Mutations in a minibinder designed against a DUF4783 domain-containing protein

The target was a DUF4783 domain-containing protein from Chitinophagaceae, possibly a single domain of it. The site comprised several beta strands and the C-terminal tail that follows them, a surface mixing hydrophobic, polar and charged side chains.

Target sequence: MKKLYKKILFTILCVFSMSVAVQAQEPLQEVVQYIRGGNVAGMAKYFDKSVGININNNQATYSASQAEIILKDFFTKNVVKDFNVAQSGNRENNAQWAIGDLTTSTGNYQLYVKISMINSKFLIKDFRFEKIDKKPTQ

Starting binder, 89 residues: MEEKIIEIEEDGILAIIPITTYKGYTYFFILLKDKDGNFYFYRFVLTPSGKLKQLLKMSLPKDMDIEEKDMKKARFNLRKIFLKRIKND

A model of the two together, with the target as the first chain:
């Protein structure tokens, strides 16, 4: 009985460690969930010290704290209803990106987000929001 | 009054990503690299009459890391989409 109990306890520890490692390996999916929830405070923990933000062709580079303010203001004015990822990519040097449809209270945006590995951390580097024009048939 | 008809070189297309088809309207994205090395993410609709309309053009960062394997996948996706459409017509 004691040998079996030690094996079970060891197995639980291995599963726990693997689960933590797996969760740490999916930063893009976590950022996507923060975007879908409009949770800027949550994603701000992953901001690089310098974040590019482009809103409707207005490009600027901000500090992490300024980027949080800019994005909070944007999502206050454009309340997120959904974010549907159309494409994502992953490069061997640990660049991850997603682009998709952001549905908001004021209309739809095409959203691009980029995450890069910097000093062994995945950090958000760039956001791009482009308002989608109304369809010609609508 | 910008260009309505976009001449897209097949070699510059990195991916074609279908979104949906509704009542004969086909919505999709094109990820493209132009001759100057700039990256764009376009949104298009193909109408039932066969007209291609640009809905959006989004500029992407110049430091966007796309490997040659992504370019080969993009060409495969383009041919797969067009071949599928021809067979269904």
């Amino acid at each position: 009985m004691k040998k079996l109990y030690k094996k079970i306890l060891f197995t639980i520890l291995c599963v726990f460690s693997m689960s933590v490692a797996v969760q740490a390996q999916e930063p893009l999916q976590e950022v996507v969930q923060y975007i879908r929830g409009g949770n800027v405070a949550g994603m701000a923990k992953y901001f690089d010290k310098s974040v590019g933000i482009n809103i409707n062709n207005n490009q600027a580079t901000y500090s992490a704290s300024q980027a949080e303010i800019i994005l909070k203001d944007f999502f206050t004015k454009n309340v997120v209803k959904d974010f549907n990822v159309a494409q994502s990519g992953n490069r061997e040097n640990n660049a991850q990106w997603a682009i998709g449809d952001l549905t908001t209270s004021t209309g739809n945006y095409q959203l691009y987000v980029k995450i890069s590995m910097i000093n062994s951390k995945f950090l958000i580097k760039d956001f791009r929001f482009e308002k989608i024009d109304k369809k010609p048939t609508q | 009054m910008e260009e309505k008809i976009i001449e897209i070189e097949e070699d510059g297309i990195l991916a074609i990503i279908p979104i949906t088809t509704y009542k004969g309207y086909t919505y999709f994205f094109i990820l493209l690299k132009d001759k100057d090395g700039n990256f764009y993410f376009y949104r298009f609709v193909l109408t039932p009459s066969g007209k291609l309309k640009q809905l959006l053009k989004m500029s992407l960062p110049k430091d966007m890391d796309i490997e040659e394997k992504d370019m080969k996948k993009a060409r495969f996706n383009l041919r797969k989409i067009f071949l599928k459409r021809i067979k269904n017509d």

All structures and binding outcomes described here came from a model, and none was measured. Each variant was made from the running best and compared with it. At the outset this was the starting design, which the model could not place reliably on the target.

The first variant, Lys51Glu, reversed a charge on the binder's fifth strand, where no contacts could yet be assigned. Predicted binding was essentially unchanged. The binder's position remained uncertain, and the mutation was set aside.

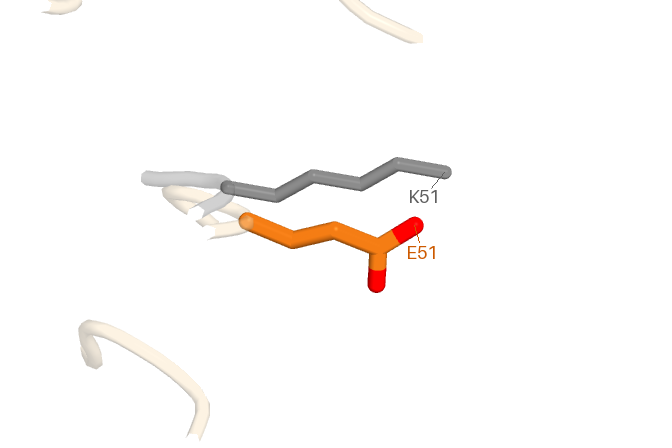
Lys51Glu, with no target residue near enough to draw; close-ups show the old side chain in gray, the new one in orange and target residues in blue. Here and below, any dashes link polar atoms that lie close in one sampled model; the discussion ignores those that don't recur across predictions.

Met64Pro altered a binder loop residue that likewise had no assignable contacts. Predicted affinity rose sharply, and the variant became the running best. The binder now had a defined placement, with the backbone of Pro64 hydrogen bonded to the target's Tyr112. Proline restricts backbone rotation, so it may have held the loop in a shape suited to the site.

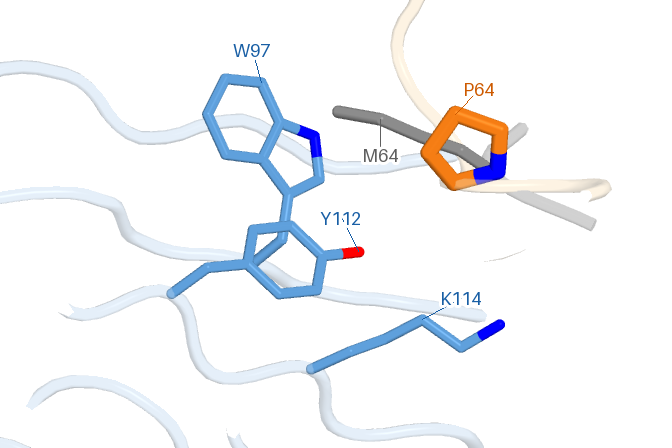
Met64Pro with target residues Trp97, Tyr112 and Lys114.

Leu60Phe enlarged a fifth-strand side chain that rested against the target's Tyr112. It was predicted to improve binding greatly and was carried forward. Phe60 touched target Ile99 and Arg128 as well as Tyr112, suggesting that a broad ring filled this patch better. The binder also shifted: its Tyr25 met the target's tail at Lys135, Pro136 and Thr137, its Phe29 left target Ala86 and Gln110, and its Arg43 lost a salt bridge to target Asp101.

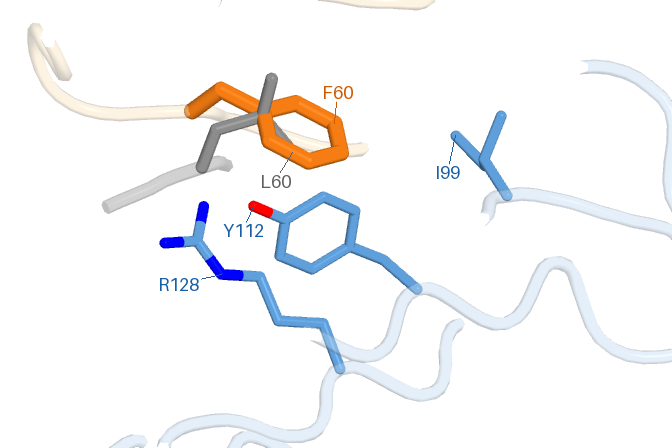
Leu60Phe with target residues Ile99, Tyr112 and Arg128.

Asp70Glu lengthened an acidic side chain in the binder's helix that lay against the target's Trp97. Predicted binding was much weaker, and the model no longer settled on a placement. Since the charge was the same, the extra methylene probably fitted poorly here.

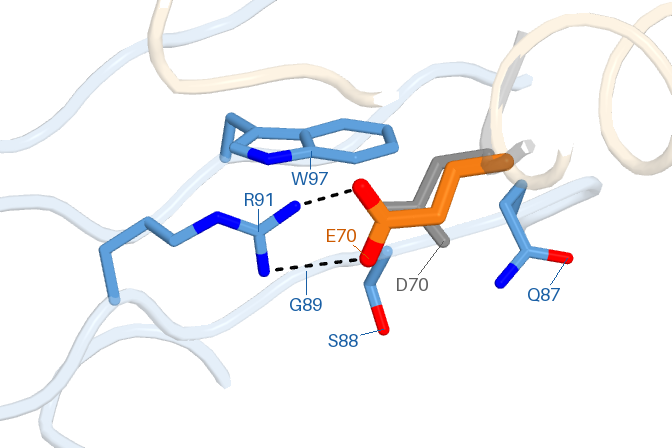
Asp70Glu with target residues Gln87, Arg91 and Trp97.

Further along the helix, Leu78Tyr replaced a leucine seated on target Ala86, Gly100 and Gln110. Predicted affinity fell steeply. Of those partners, Tyr78 kept only Ala86, and the binder moved, bringing its Leu56 and Met58 onto target Ile132 and its Tyr25 off the tail. The phenol ring was probably too bulky for the leucine's place.

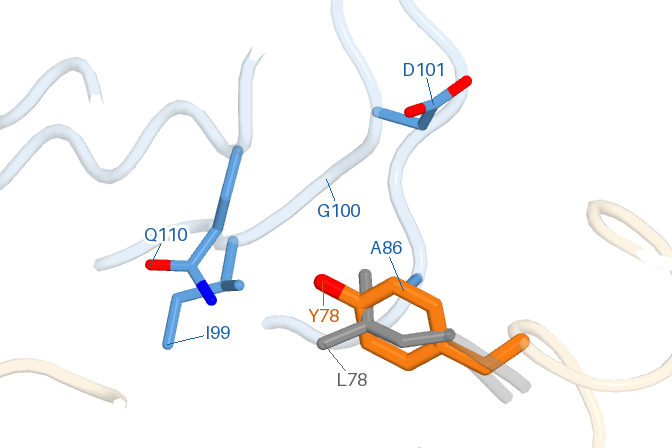
Leu78Tyr with target residues Ala86, Gly100 and Gln110.

Asp63Leu exchanged a loop aspartate, salt bridged to the target's Lys114, for a hydrophobic residue of similar size. This was predicted to be highly damaging, and no reliable complex emerged. Leucine cannot pair with a lysine's charge, which was the likely cause.

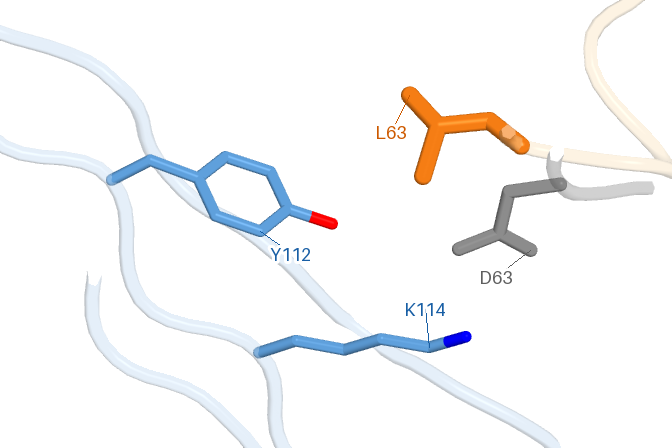
Asp63Leu laid onto the earlier design's pose, with target Tyr112 and Lys114.

Leu55Lys changed a fifth-strand residue that both leaned on the target's Asp133 and formed a backbone hydrogen bond with it. The mutation was predicted to be tolerated, with no real gain, so the running best stood. Lys55 kept the packing and added a salt bridge to Asp133, but the backbone bond disappeared, as did the tail contacts of the binder's Tyr25. Gains and losses may have cancelled.

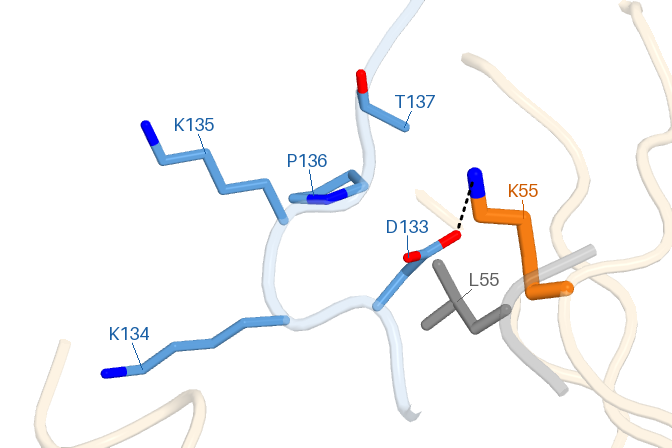
Leu55Lys with target residues Asp133, Lys134 and Lys135.

Pro64Met restored the original loop residue, now alongside Phe60. In the running best, the proline's backbone was hydrogen bonded to the target's Arg91. Predicted binding was far weaker, and the placement became uncertain again. Phe60 apparently could not make up for a more flexible loop.

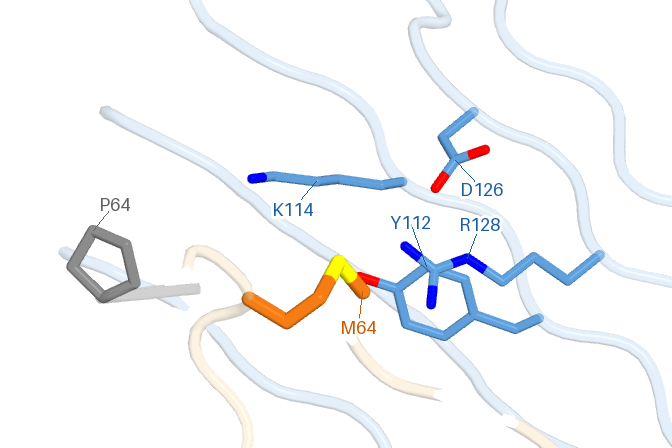
Pro64Met laid onto the earlier design's pose, with target Tyr112, Lys114 and Arg128.

Tyr27Glu put an acid on the binder's third strand, replacing a ring that only grazed the target's Lys135. It was predicted to impair binding severely. Glu27 found no lasting partner, the binder's Tyr25 and Val45 left Lys135, and its Lys53 lost a hydrogen bond to the backbone of target Lys134. The tyrosine's own slight contact did not explain so large an effect; it may have supported its neighbors.

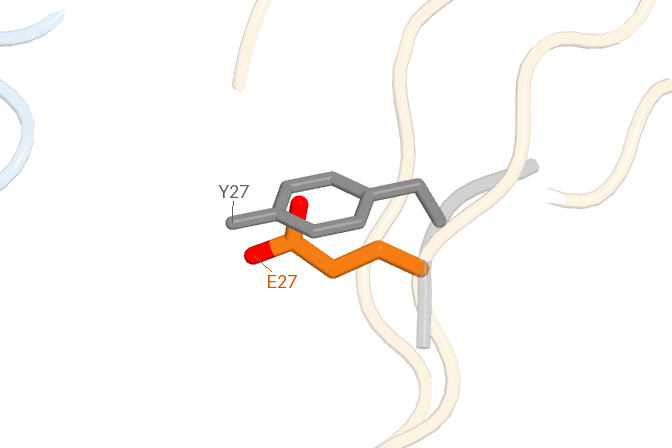
Tyr27Glu, with the old binder laid onto the new pose and no target residue close enough to draw.

The next variant combined Arg43Ile and Lys51Glu. Arg43, on the fourth strand, had been hydrogen bonded to the target's Gln110, while Lys51 had no consistent partner. Predicted affinity rose, and both mutations entered the running best. Ile43 lightly brushed target Ile132, and Glu51 brushed target Pro136. The binder's Asn77 gained a hydrogen bond to target Gln87 and its Phe82 met Ile132, while its Tyr25, Thr47 and Lys53 lost some tail contacts. A better-seated helix may explain the gain. Neither mutation could be credited alone, because Lys51Glu had been tried singly only in a binder with no defined placement.

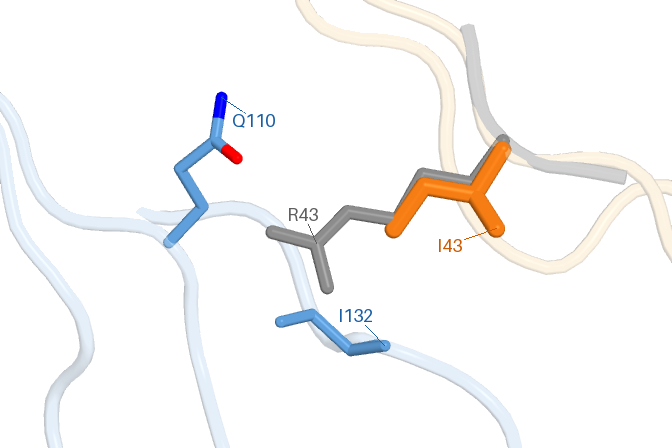
Arg43Ile with target residues Gln110 and Ile132.

Met58Ile introduced a branched side chain on the fifth strand, where methionine stretched across target Gln110, Arg128 and Glu130. Predicted binding weakened markedly. Ile58 reached only Gln110, and the binder's Phe60 also lost Arg128. The shorter, stiffer isoleucine seemed unable to span this surface.

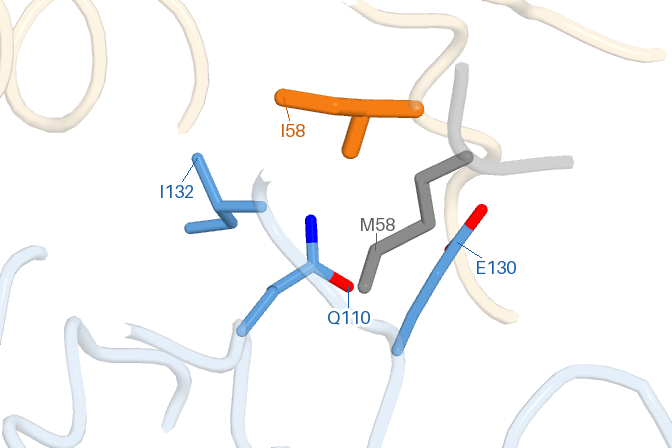
Met58Ile, with the old binder laid onto the new pose, beside target Gln110, Glu130 and Ile132.

Pro64Met was then made in the updated running best, where the proline's backbone still bonded to the target's Arg91. Predicted affinity fell, though less than before. The complex stayed defined, with Met64 lying on target Tyr112 and Arg128. However, the binder's Phe60 lost Tyr112, its Ser59 lost a backbone hydrogen bond to Arg128, and its Phe41 left target Ile99. Besides loosening the loop, methionine may have competed with its neighbors for the same surface.

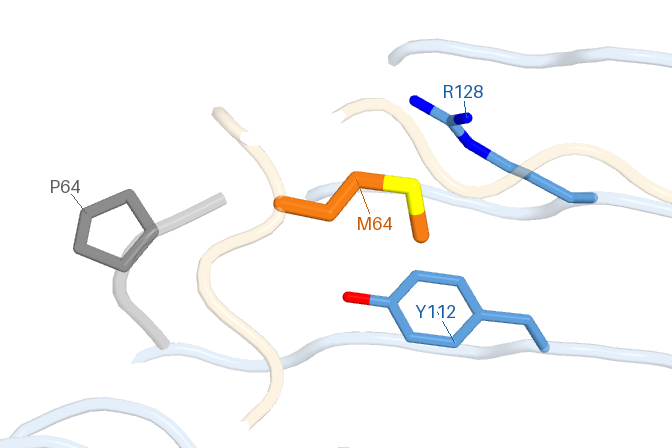
Pro64Met, with the old binder laid onto the new pose, beside target Tyr112 and Arg128.

Ala74Gly removed a helix methyl group that touched the target's Gln87. The change was predicted to be very damaging and left the binder without a dependable placement. Glycine both gives up that contact and tends to destabilize helices, and either effect could have contributed.

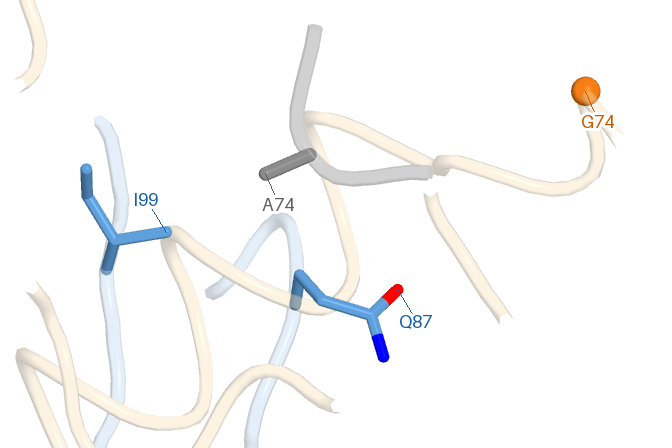
Ala74Gly laid onto the earlier design's pose, with target Gln87 and Ile99.

Leu78Phe placed a ring where the helix leucine now contacted target Ala86, Ile99, Gly100 and Gln110. Predicted binding was weaker. Phe78 reached target Asp101 and Ile132 but gave up Ile99, while the binder's Phe82 lost Ile132 and its Phe60 lost target Arg128. As with tyrosine, the extra bulk appeared to disturb the surrounding fit.

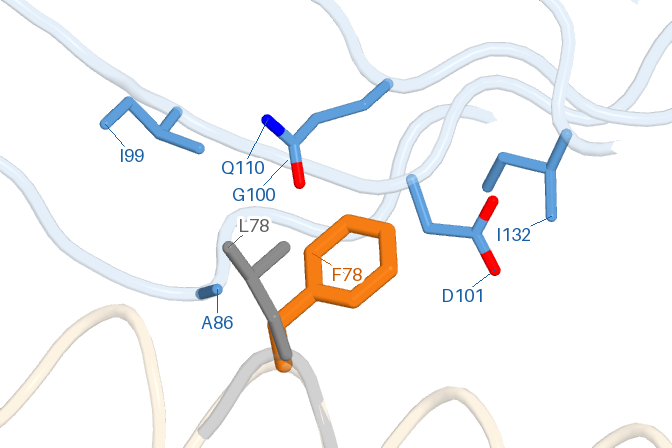
Leu78Phe with target residues Ala86, Ile99, Gly100, Asp101, Gln110 and Ile132.

Asp65Trp and Arg85Tyr were made together. In the loop, Asp65 touched target Arg91 and Ala95, made a backbone hydrogen bond to Trp97 and formed a salt bridge with Lys114. In the helix, Arg85 paired with target Asp101 and rested on Asn108. Predicted affinity dropped heavily, and no credible placement remained. Each mutation traded a paired charge for an aromatic ring, so either or both could have been responsible.

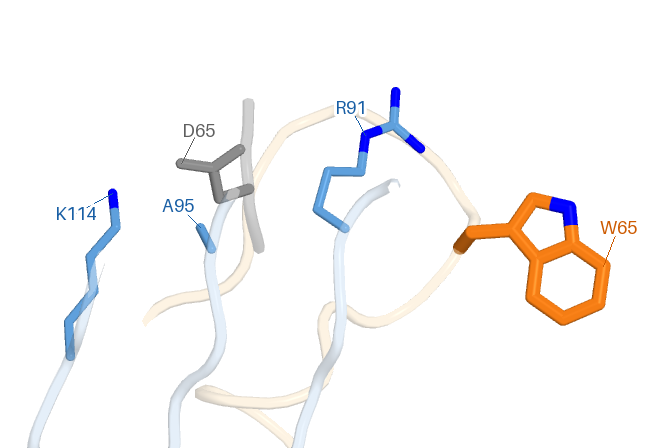
Asp65Trp laid onto the earlier design's pose, with target Arg91, Ala95 and Lys114.

Asp70Asn neutralized the helix aspartate lying against the target's Trp97 while preserving its size. It was predicted to impair binding greatly, and the model could not position the binder. Taken with the glutamate result, this suggested that both length and charge mattered, although the Trp97 contact did not explain a need for charge.

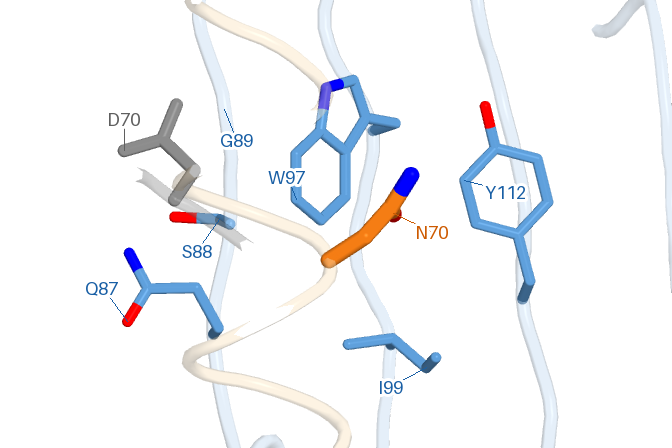
Asp70Asn laid onto the earlier design's pose, with target Gln87, Trp97 and Tyr112.

Phe60Glu substituted an acid for the ring covering target Ile99, Tyr112 and Arg128. Predicted binding became much weaker, with no trustworthy placement. Despite the nearby arginine, this patch appeared to need broad hydrophobic cover, consistent with the earlier gain from leucine to phenylalanine.

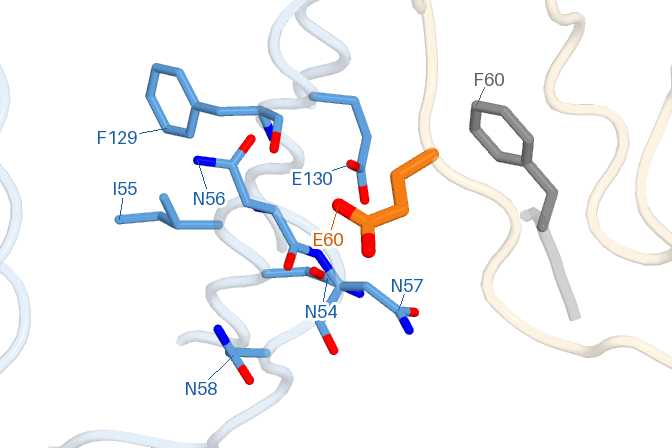
Phe60Glu laid onto the earlier design's pose, with target Asn54, Asn56, Phe129 and Glu130.

Leu56Ile was paired with Asp63Met. Leu56 lay on target Gln110 and Glu130 from the fifth strand, and Asp63 held its salt bridge to target Lys114. The pair was predicted to be severely damaging, and the complex was no longer well defined. Losing the aspartate was a plausible cause, given the Asp63Leu result, but the effect of Leu56Ile could not be separated.

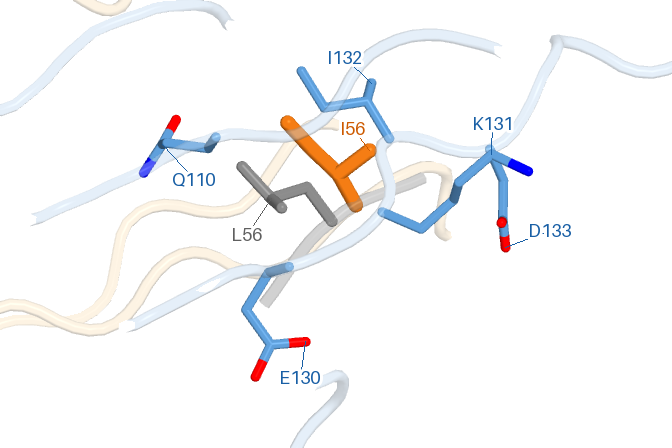
Leu56Ile laid onto the earlier design's pose, with target Gln110, Glu130 and Ile132.

Tyr27Arg put a positive charge in place of the third-strand tyrosine that skimmed the target's Lys135. Predicted affinity fell a long way. Arg27 made no persistent contact, and the binder shifted, with its Tyr25 leaving the tail and its Leu56 and Met58 moving onto target Ile132. Since both charges fared badly here, the ring itself probably mattered, perhaps by bracing the binder's sheet.

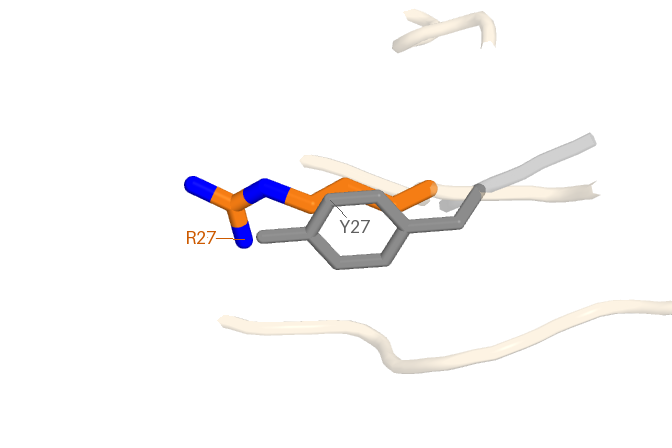
Tyr27Arg, with the old binder laid onto the new pose and no target residue close enough to draw.

The best design overall carried Arg43Ile, Lys51Glu, Leu60Phe and Met64Pro. Its predicted binding was far stronger than that of the starting design, and its interface was modelled with confidence.

Final binder: MEEKIIEIEEDGILAIIPITTYKGYTYFFILLKDKDGNFYFYIFVLTPSGELKQLLKMSFPKDPDIEEKDMKKARFNLRKIFLKRIKND

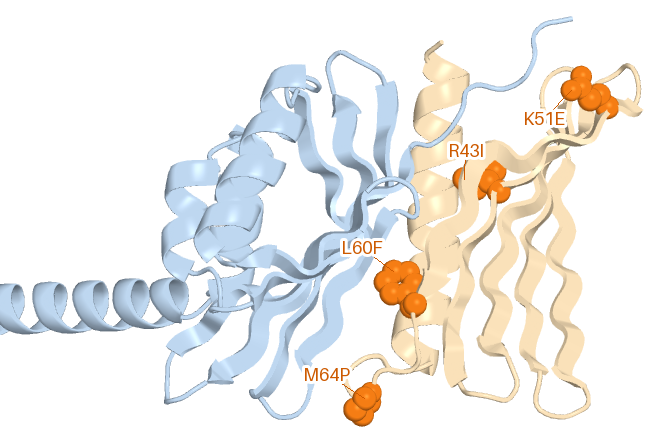
The final complex, with the target in pale blue, the binder in pale orange and side chains that differ from the start as orange spheres.

For this target, the predictions favored an aromatic ring at binder position 60 over target Ile99, Tyr112 and Arg128, with a long, flexible Met58 beside it spanning target Gln110, Arg128 and Glu130. In the following loop they favored proline at 64 and an acid at 63 facing target Lys114. The binder's Asp65 and Arg85 also formed modelled salt bridges, to target Lys114 and Asp101 respectively, although they were only tested together.

Along the binder's helix, the predictions favored a close fit from modest side chains: aspartate at 70 against target Trp97, alanine at 74 against target Gln87, and leucine at 78 over target Ala86 and Gly100. Near the target's tail, binder position 55 accepted leucine or lysine, Tyr27 was best retained, and Ile43 and Glu51 were favored as a pair. The changes to avoid, according to the predictions, were rings at 78, charges at 27, an acid at 60, isoleucine at 58, methionine at 64, glycine at 74, hydrophobic replacements for the loop's Asp63, and even conservative substitutions at 70.